Designing a minibinder for a bacterial transposase zinc-ribbon domain-containing protein

Target sequence: MGIDFINDVFNDISPNLFNEERCEDYFIRKIHKSPACPHCGAEYGQLPERFWSNQQCFCMVCKEKFFAITDTIFSHNKVPFSAIFLCCLLFKLGWKDVEIAKAIKANASTVRRWREKIAEQLLVNR

Starting binder sequence: SEENRERMLKLLKKIAARAAKLIEGNTDPEERRKYRQMYEVIQELIDLLENDPDFNFSLFDFFDF

A model of the two together, with the target as the first chain:
Amino acid sequence: MGIDFINDVFNDISPNLFNEERCEDYFIRKIHKSPACPHCGAEYGQLPERFWSNQQCFCMVCKEKFFAITDTIFSHNKVPFSAIFLCCLLFKLGWKDVEIAKAIKANASTVRRWREKIAEQLLVNR
Amino acid sequence: SEENRERMLKLLKKIAARAAKLIEGNTDPEERRKYRQMYEVIQELIDLLENDPDFNFSLFDFFDF
Repeated sequence: MGIDFINDVFNDISPNLFNEERCEDYFIRKIHKSPACPHCGAEYGQLPERFWSNQQCFCMVCKEKFFAITDTIFSHNKVPFSAIFLCCLLFKLGWKDVEIAKAIKANASTVRRWREKIAEQLLVNR
Repeated sequence: SEENRERMLKLLKKIAARAAKLIEGNTDPEERRKYRQMYEVIQELIDLLENDPDFNFSLFDFFDF
């Protein structure tokens, strides 16, 4: 059973999520419960701090490089994590993509893409 | 920038106002509590922005993304 991503983020709201570094750490830890290589699935007992800092890691099994955001909804992300958090709040409040885009001066298609990605994201119960 | 600060203040006040309406209109105690938590966090940010001219969030630098 998955947990609604938006509701889970909404429950965790704090002023720290408006800080980019803390927000990035929050989202990385939220999406990874039992981190494994995104390429081959090899599991690790504990990943190094470079993983949690979204720095390059190397899989000892399949020999591929990876980051914490590899093969996640955050892959190739060009917007700040705190902006994604703000979008989550506005989604929860029932704002439409055009309204959000106008308020934060972003492209409406970017907002729509994040709404779609987030709606498809399931979180395992922690 | 001061322009982005004003934009953020306007946005936060809209968020707070919407949360307040959802608290008032919601019959589910759990949902009311969640919106109240949001309201309180947003009001704290508003207070910081209005009362501390040096207060800054990194988000202000990305308002035009």

All structures and binding effects described here were computed, and none was measured.

1. Mutating lysine 14 to leucine and isoleucine 15 to arginine, both in the binder's first helix, sharply decreased predicted affinity. Lys14 had rested against the target's Trp95, and Ile15 against its Leu90 and Leu93. The variant had no reliable modelled pose. Burying a charge among leucines is a plausible cause, although the mutations were not tested separately. The starting sequence remained the working design.

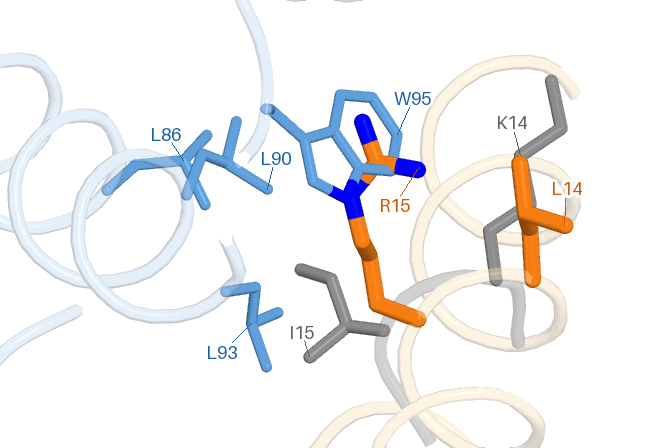
Lysine 14 to leucine and isoleucine 15 to arginine, laid onto the earlier pose, with old side chains in gray, new ones in orange and target Leu86, Leu90, Leu93 and Trp95 in blue. Dashes in these pictures mark polar contacts in a single prediction; some don't hold up in repeat predictions, and the text doesn't count them.

2. With isoleucine 42 to valine in the second helix and phenylalanine 63 to tyrosine in the C-terminal tail, predicted affinity was essentially unchanged. The shorter Val42 lost contact with the target's Phe18, while Tyr63 settled against target Ile104, which Phe63 had only grazed. A small loss may have offset a small gain. Neither mutation was kept.

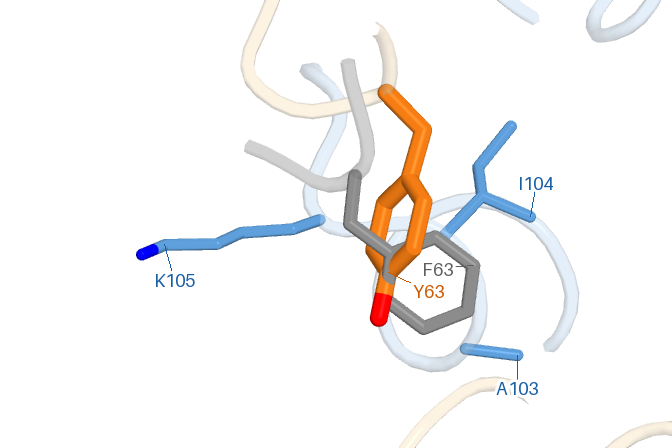
Phenylalanine 63 to tyrosine, beside target Ala103, Ile104 and Lys105.

3. Arginine 33 to alanine and phenylalanine 62 to arginine left predicted affinity about level, and were not kept. Position 33, in the second helix, had no lasting target contact in either form. In the tail, Arg62 lay against the target's Pro80 as Phe62 had, suggesting that the hydrocarbon part of arginine could stand in for the ring.

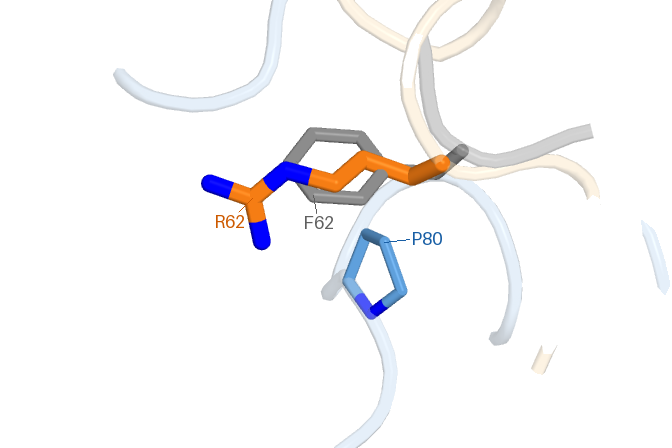
Phenylalanine 62 to arginine, beside target Pro80.

4. Predicted affinity decreased greatly with isoleucine 15 to tyrosine and phenylalanine 65 to serine, and the variant was dropped. No dependable pose emerged. Tyrosine may have been too bulky for Ile15's place against target Leu90 and Leu93. Serine also removed the terminal ring that had covered target Val79, Pro80, Ala83, Ile104 and Ala106, so either mutation could have been responsible.

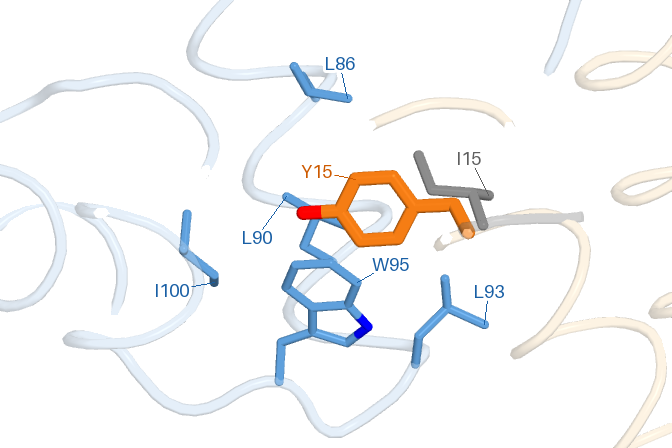
Isoleucine 15 to tyrosine, laid onto the earlier pose, with target Leu86, Leu90, Leu93, Trp95 and Ile100.

5. Arginine 18 to isoleucine, together with leucine 59 to valine, produced a large decrease in predicted affinity. Arg18, in the first helix, had lain against the target's Leu93 and hydrogen-bonded to its backbone, while Leu59 in the tail had touched target Phe18. Isoleucine cannot make that side-chain bond and valine has less reach, but with no trustworthy pose these explanations remained tentative. The pair was discarded.

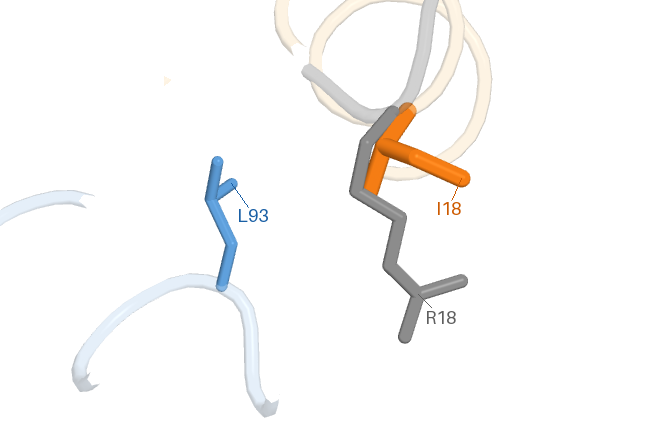
Arginine 18 to isoleucine, laid onto the earlier pose, with target Leu93.

6. Changing aspartate 64 to glutamate and phenylalanine 65 to arginine made little difference to predicted affinity. The tail lost Asp64's salt bridge to target Lys105 and Phe65's hydrophobic contacts, and Arg65 merely brushed target Lys78. New contacts may have compensated, including binder Leu11 against target Ala103 and a hydrogen bond from binder Ser58 to target Ser82. The working design stayed as it was. Since Phe65 could be replaced, Tyr15 became the likelier cause of the decrease in variant 4.

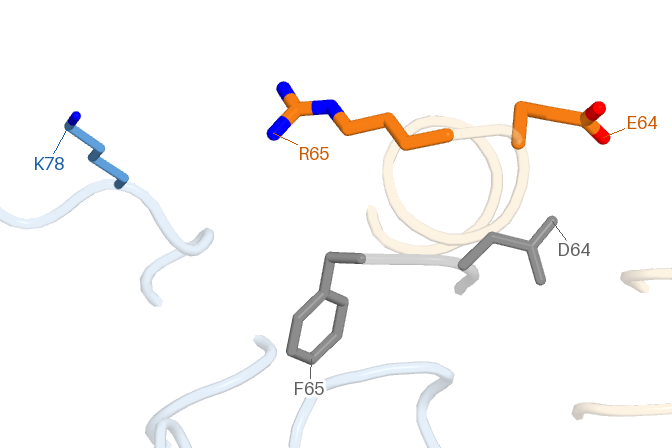
Aspartate 64 to glutamate and phenylalanine 65 to arginine, with the old binder laid onto the new pose near target Lys78.

7. Lysine 14 to arginine and methionine 38 to alanine increased predicted affinity. Arg14 kept the contact with target Trp95, whose ring suits a long, positively charged neighbor. In the second helix, Ala38 still touched target Phe10 and Ile13 but no longer reached Leu89 and Leu93. Those leucines gained contacts with binder Ile15 and Leu22, respectively, while binder Leu11 left target Leu86. Removing bulk may have let the helices settle differently, though neither mutation could be credited alone. This variant became the working design.

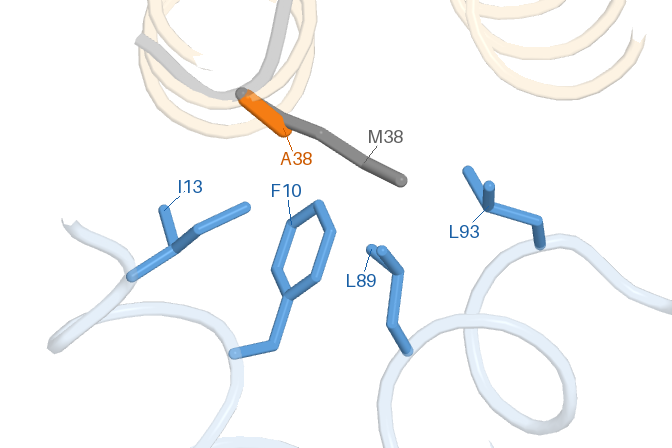
Methionine 38 to alanine, with target Phe10, Ile13, Leu89 and Leu93.

8. Alanine 38 to histidine with phenylalanine 63 to tyrosine decreased predicted affinity steeply and was rejected. His38 kept the contacts with target Phe10 and Ile13 and added a hydrogen bond to the Phe10 backbone. However, the pose shifted: binder Tyr35 left target Lys92, binder Ile42 left target Phe18, and position 63 loosened from target Ile104. Tyr63 had been tolerated in variant 2, so the rigid, polar ring at position 38 was the stronger suspect.

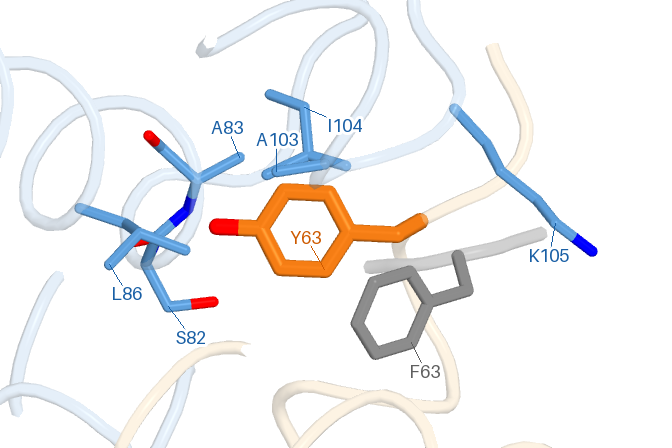
Phenylalanine 63 to tyrosine, with target Ser82, Ala83, Leu86, Ala103, Ile104 and Lys105.

9. Predicted affinity held steady with arginine 7 to asparagine and leucine 45 to isoleucine. In the first helix, Asn7 removed a positive charge near the target's Lys105, but also most of the contact with it. In the second, Ile45 preserved the hydrophobic packing on target Pro15 and Phe18, although binder Ile42 slipped off Phe18. Relieving a likely repulsion brought no net benefit in this pair, which was not kept.

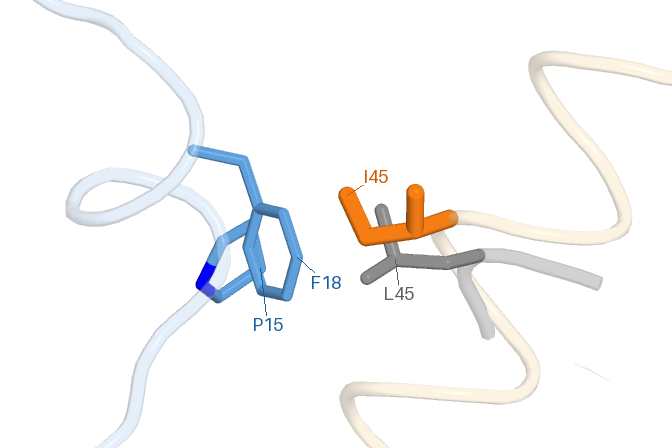
Leucine 45 to isoleucine, with target Pro15 and Phe18.

10. The mutations glutamate 31 to leucine and leucine 59 to arginine decreased predicted affinity. The second helix lost Glu31's salt bridge to target Lys92, and Arg59 exchanged packing on target Phe18 for a salt bridge with target Glu21. The tail's end gained contacts, but binder Ile15, Tyr35 and Ala38 each lost some. The new charge pair apparently did not repay these losses, and the variant was set aside.

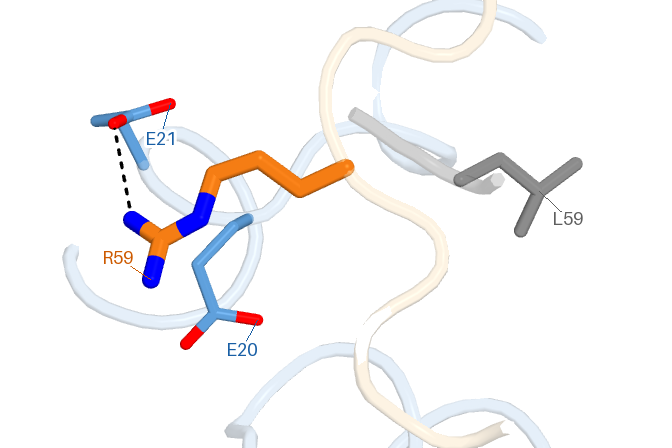
Leucine 59 to arginine, with the old binder laid onto the new pose near target Glu20 and Glu21.

11. Predicted affinity decreased with arginine 14 to glutamine and alanine 38 to isoleucine, so neither was adopted. Gln14 still lay against target Trp95, but without a charge to attract the ring. Ile38 reached target Leu89 as well as Phe10 and Ile13, while binder Lys34 and Tyr35 lost contact with target Asn11 and Lys92, respectively. As with histidine, extra bulk at position 38 may have displaced its neighbors.

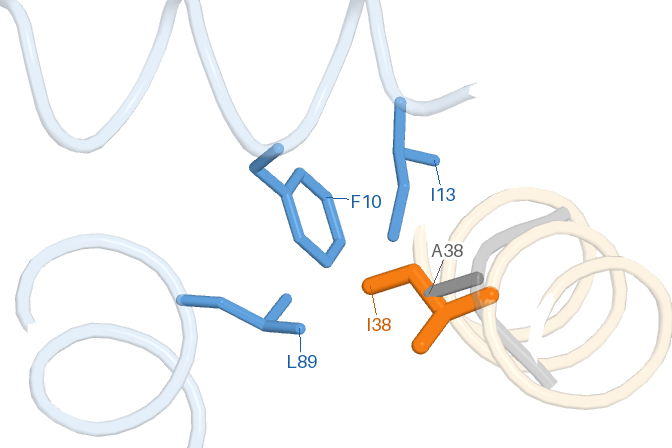
Alanine 38 to isoleucine, with target Phe10, Ile13 and Leu89.

12. Lysine 34 to threonine and phenylalanine 65 to valine had no clear effect on predicted affinity. In the second helix, Lys34 had rested on target Asn11, whereas Thr34 only skimmed Phe10 and Asn11. Phe65 was already loosely placed in this working design, and Val65 made no steady contact. Both original side chains seemed dispensable, but the mutations were not carried forward.

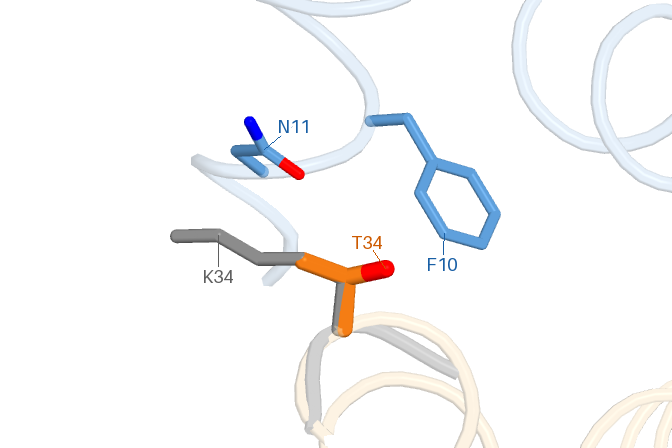
Lysine 34 to threonine, with target Phe10 and Asn11.

13. After proline 29 to glutamate and phenylalanine 65 to glutamine, predicted affinity was again much the same. Position 29, in the second helix, stayed clear of the target. Gln65 gave up light contacts with target Ile104, Lys105 and Ala106, and binder Phe62 gained one with target Val79. The tail's end appeared to accept polar residues too. The working design was retained.

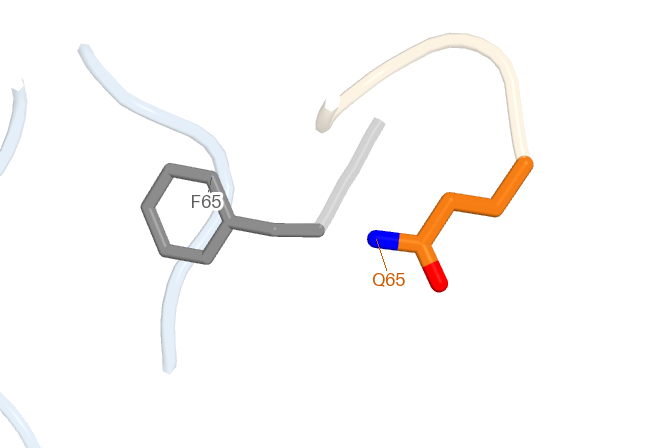
Phenylalanine 65 to glutamine, with the old binder laid onto the new pose and no target residue close enough to draw.

14. Tyrosine 35 to leucine, paired with phenylalanine 62 to histidine, did not appreciably change predicted affinity and was not kept. Tyr35 had packed from the second helix against target Phe10, Lys92 and Leu93, while Leu35 made only glancing contact. His62 held target Pro80 but lost Ala83. Binder Phe65 gained packing on target Ala106, yet the contacts did not fully explain why the losses cost so little.

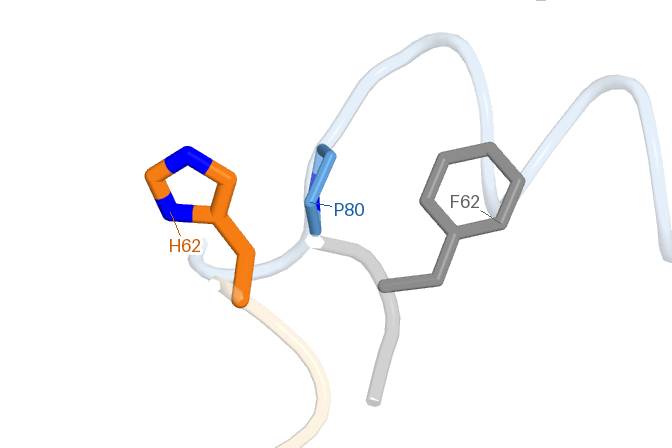
Phenylalanine 62 to histidine, with the old binder laid onto the new pose beside target Pro80.

15. Arginine 7 to lysine and phenylalanine 62 to valine gave a similar predicted affinity to the working design, which stayed in place. Lys7 lost the packing against target Lys105 while keeping a like charge near it. Val62 touched target Ala83 and Leu86 instead of Pro80 and Ala83, suggesting that this nonpolar surface could accommodate side chains of different shapes.

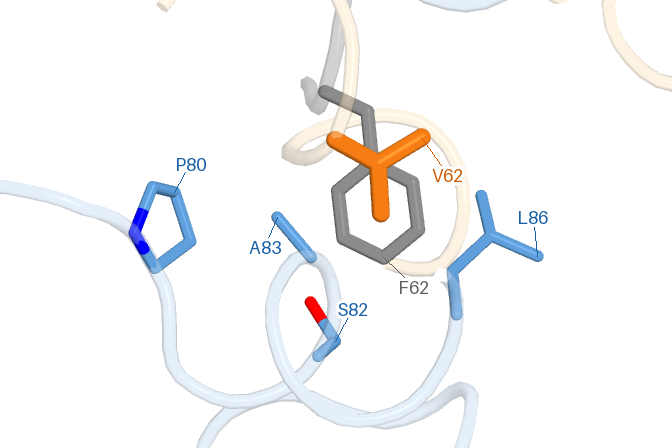
Phenylalanine 62 to valine, with target Pro80, Ser82, Ala83 and Leu86.

16. A large decrease in predicted affinity followed leucine 11 to aspartate and serine 58 to threonine. Leu11 had packed from the first helix against target Trp95, and Ser58 in the tail had hydrogen-bonded to the backbone of target Glu20. The variant could not be placed with confidence and was dropped. Threonine retains a hydroxyl, so putting a carboxylate on a hydrophobic surface was the more probable cause.

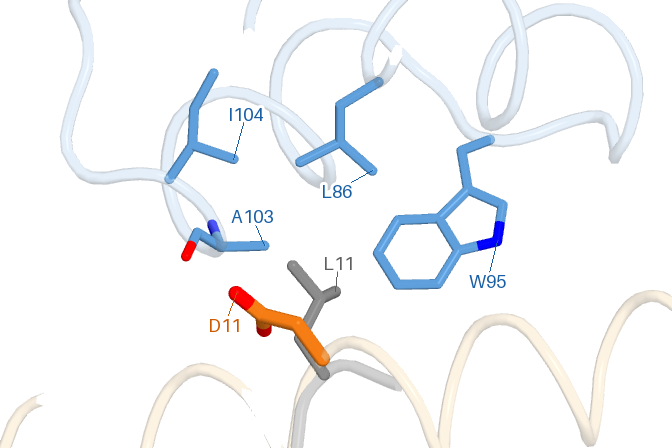
Leucine 11 to aspartate, laid onto the earlier pose, with target Leu86, Trp95, Ala103 and Ile104.

17. With lysine 34 to glutamate and phenylalanine 57 to leucine, predicted affinity stayed about the same. Glu34 packed against target Phe10 and Asn11, hydrogen-bonded to Asn11 and formed a salt bridge with target Lys92. In the tail, Leu57 lost most of Phe57's contact with target Phe18. The effects may have cancelled, or the polar bonds may have gained little over bonds to water. Neither mutation was kept.

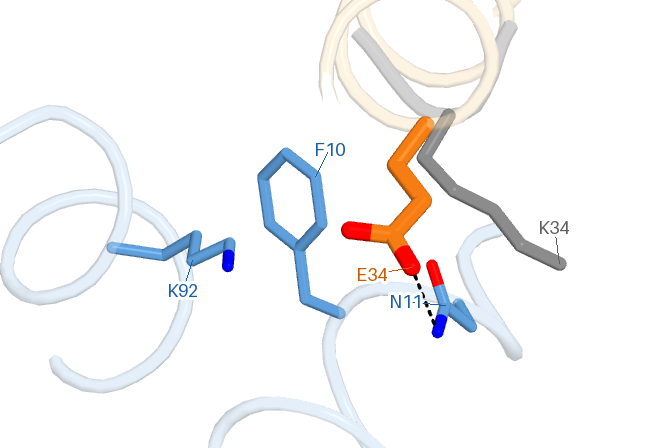
Lysine 34 to glutamate, with target Phe10, Asn11 and Lys92.

18. Lysine 34 to glycine and phenylalanine 60 to glutamate increased predicted affinity. Gly34 gave up the contact with target Asn11 and only grazed Phe10, and tail position 60 had no steady target contact before or after. Elsewhere, binder Leu12 gained packing on target Phe18, binder Phe55 met target Pro15, and the backbone of binder Asn56 hydrogen-bonded to target Asn19. Binder Ala38 and Ile42 lost contact with target Ile13 and Phe18, respectively. The benefit was probably indirect and could not be assigned to either mutation. Both were carried forward.

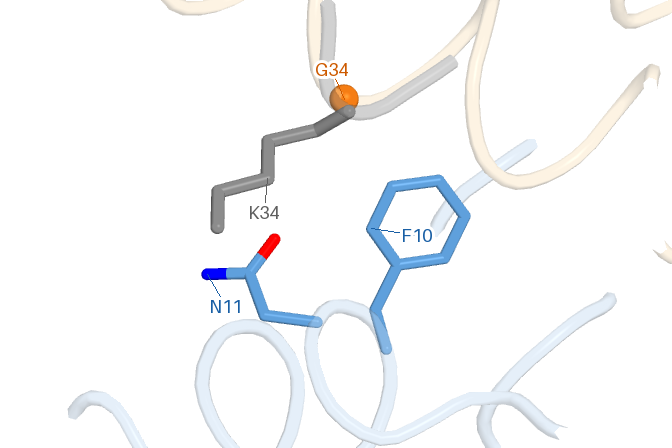
Lysine 34 to glycine, with target Phe10 and Asn11.

Variant 18 was the best design overall, carrying lysine 14 to arginine, lysine 34 to glycine, methionine 38 to alanine and phenylalanine 60 to glutamate. Its predicted affinity was far above that of the starting binder, and its interface was modelled with confidence.

Final binder sequence: SEENRERMLKLLKRIAARAAKLIEGNTDPEERRGYRQAYEVIQELIDLLENDPDFNFSLEDFFDF

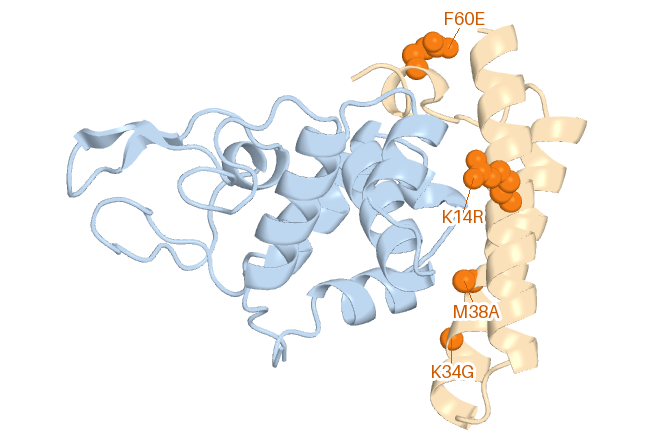
The final complex, with the target in pale blue, the binder in pale orange and the side chains that differ from the start as orange spheres.

The predictions favored a first helix fitted to the target's Leu89, Leu90, Leu93 and Trp95. This called for aliphatic residues at binder positions 11 and 15, arginine at 14 against the tryptophan, and arginine at 18 to reach the Leu93 backbone. Variants with a charge at 11 or 15, a large ring at 15 or isoleucine at 18 lost their modelled pose, though each carried another mutation.

Along the second helix, the predictions favored small residues facing target Phe10, with alanine at 38 and possibly glycine at 34, and disfavored histidine or isoleucine at 38. Glutamate at 31, paired with target Lys92, appeared worth keeping. So did hydrophobic cover for target Pro15 and Phe18, supplied by binder positions 12, 41, 45, 55 and 57, and leucine at 59, whose replacements both came in variants with decreased predicted affinity. Binder positions 7 and 62 to 65 were more permissive. Overall, the predictions favored preserving the hydrophobic fit and avoiding crowding over adding new salt bridges or hydrogen bonds.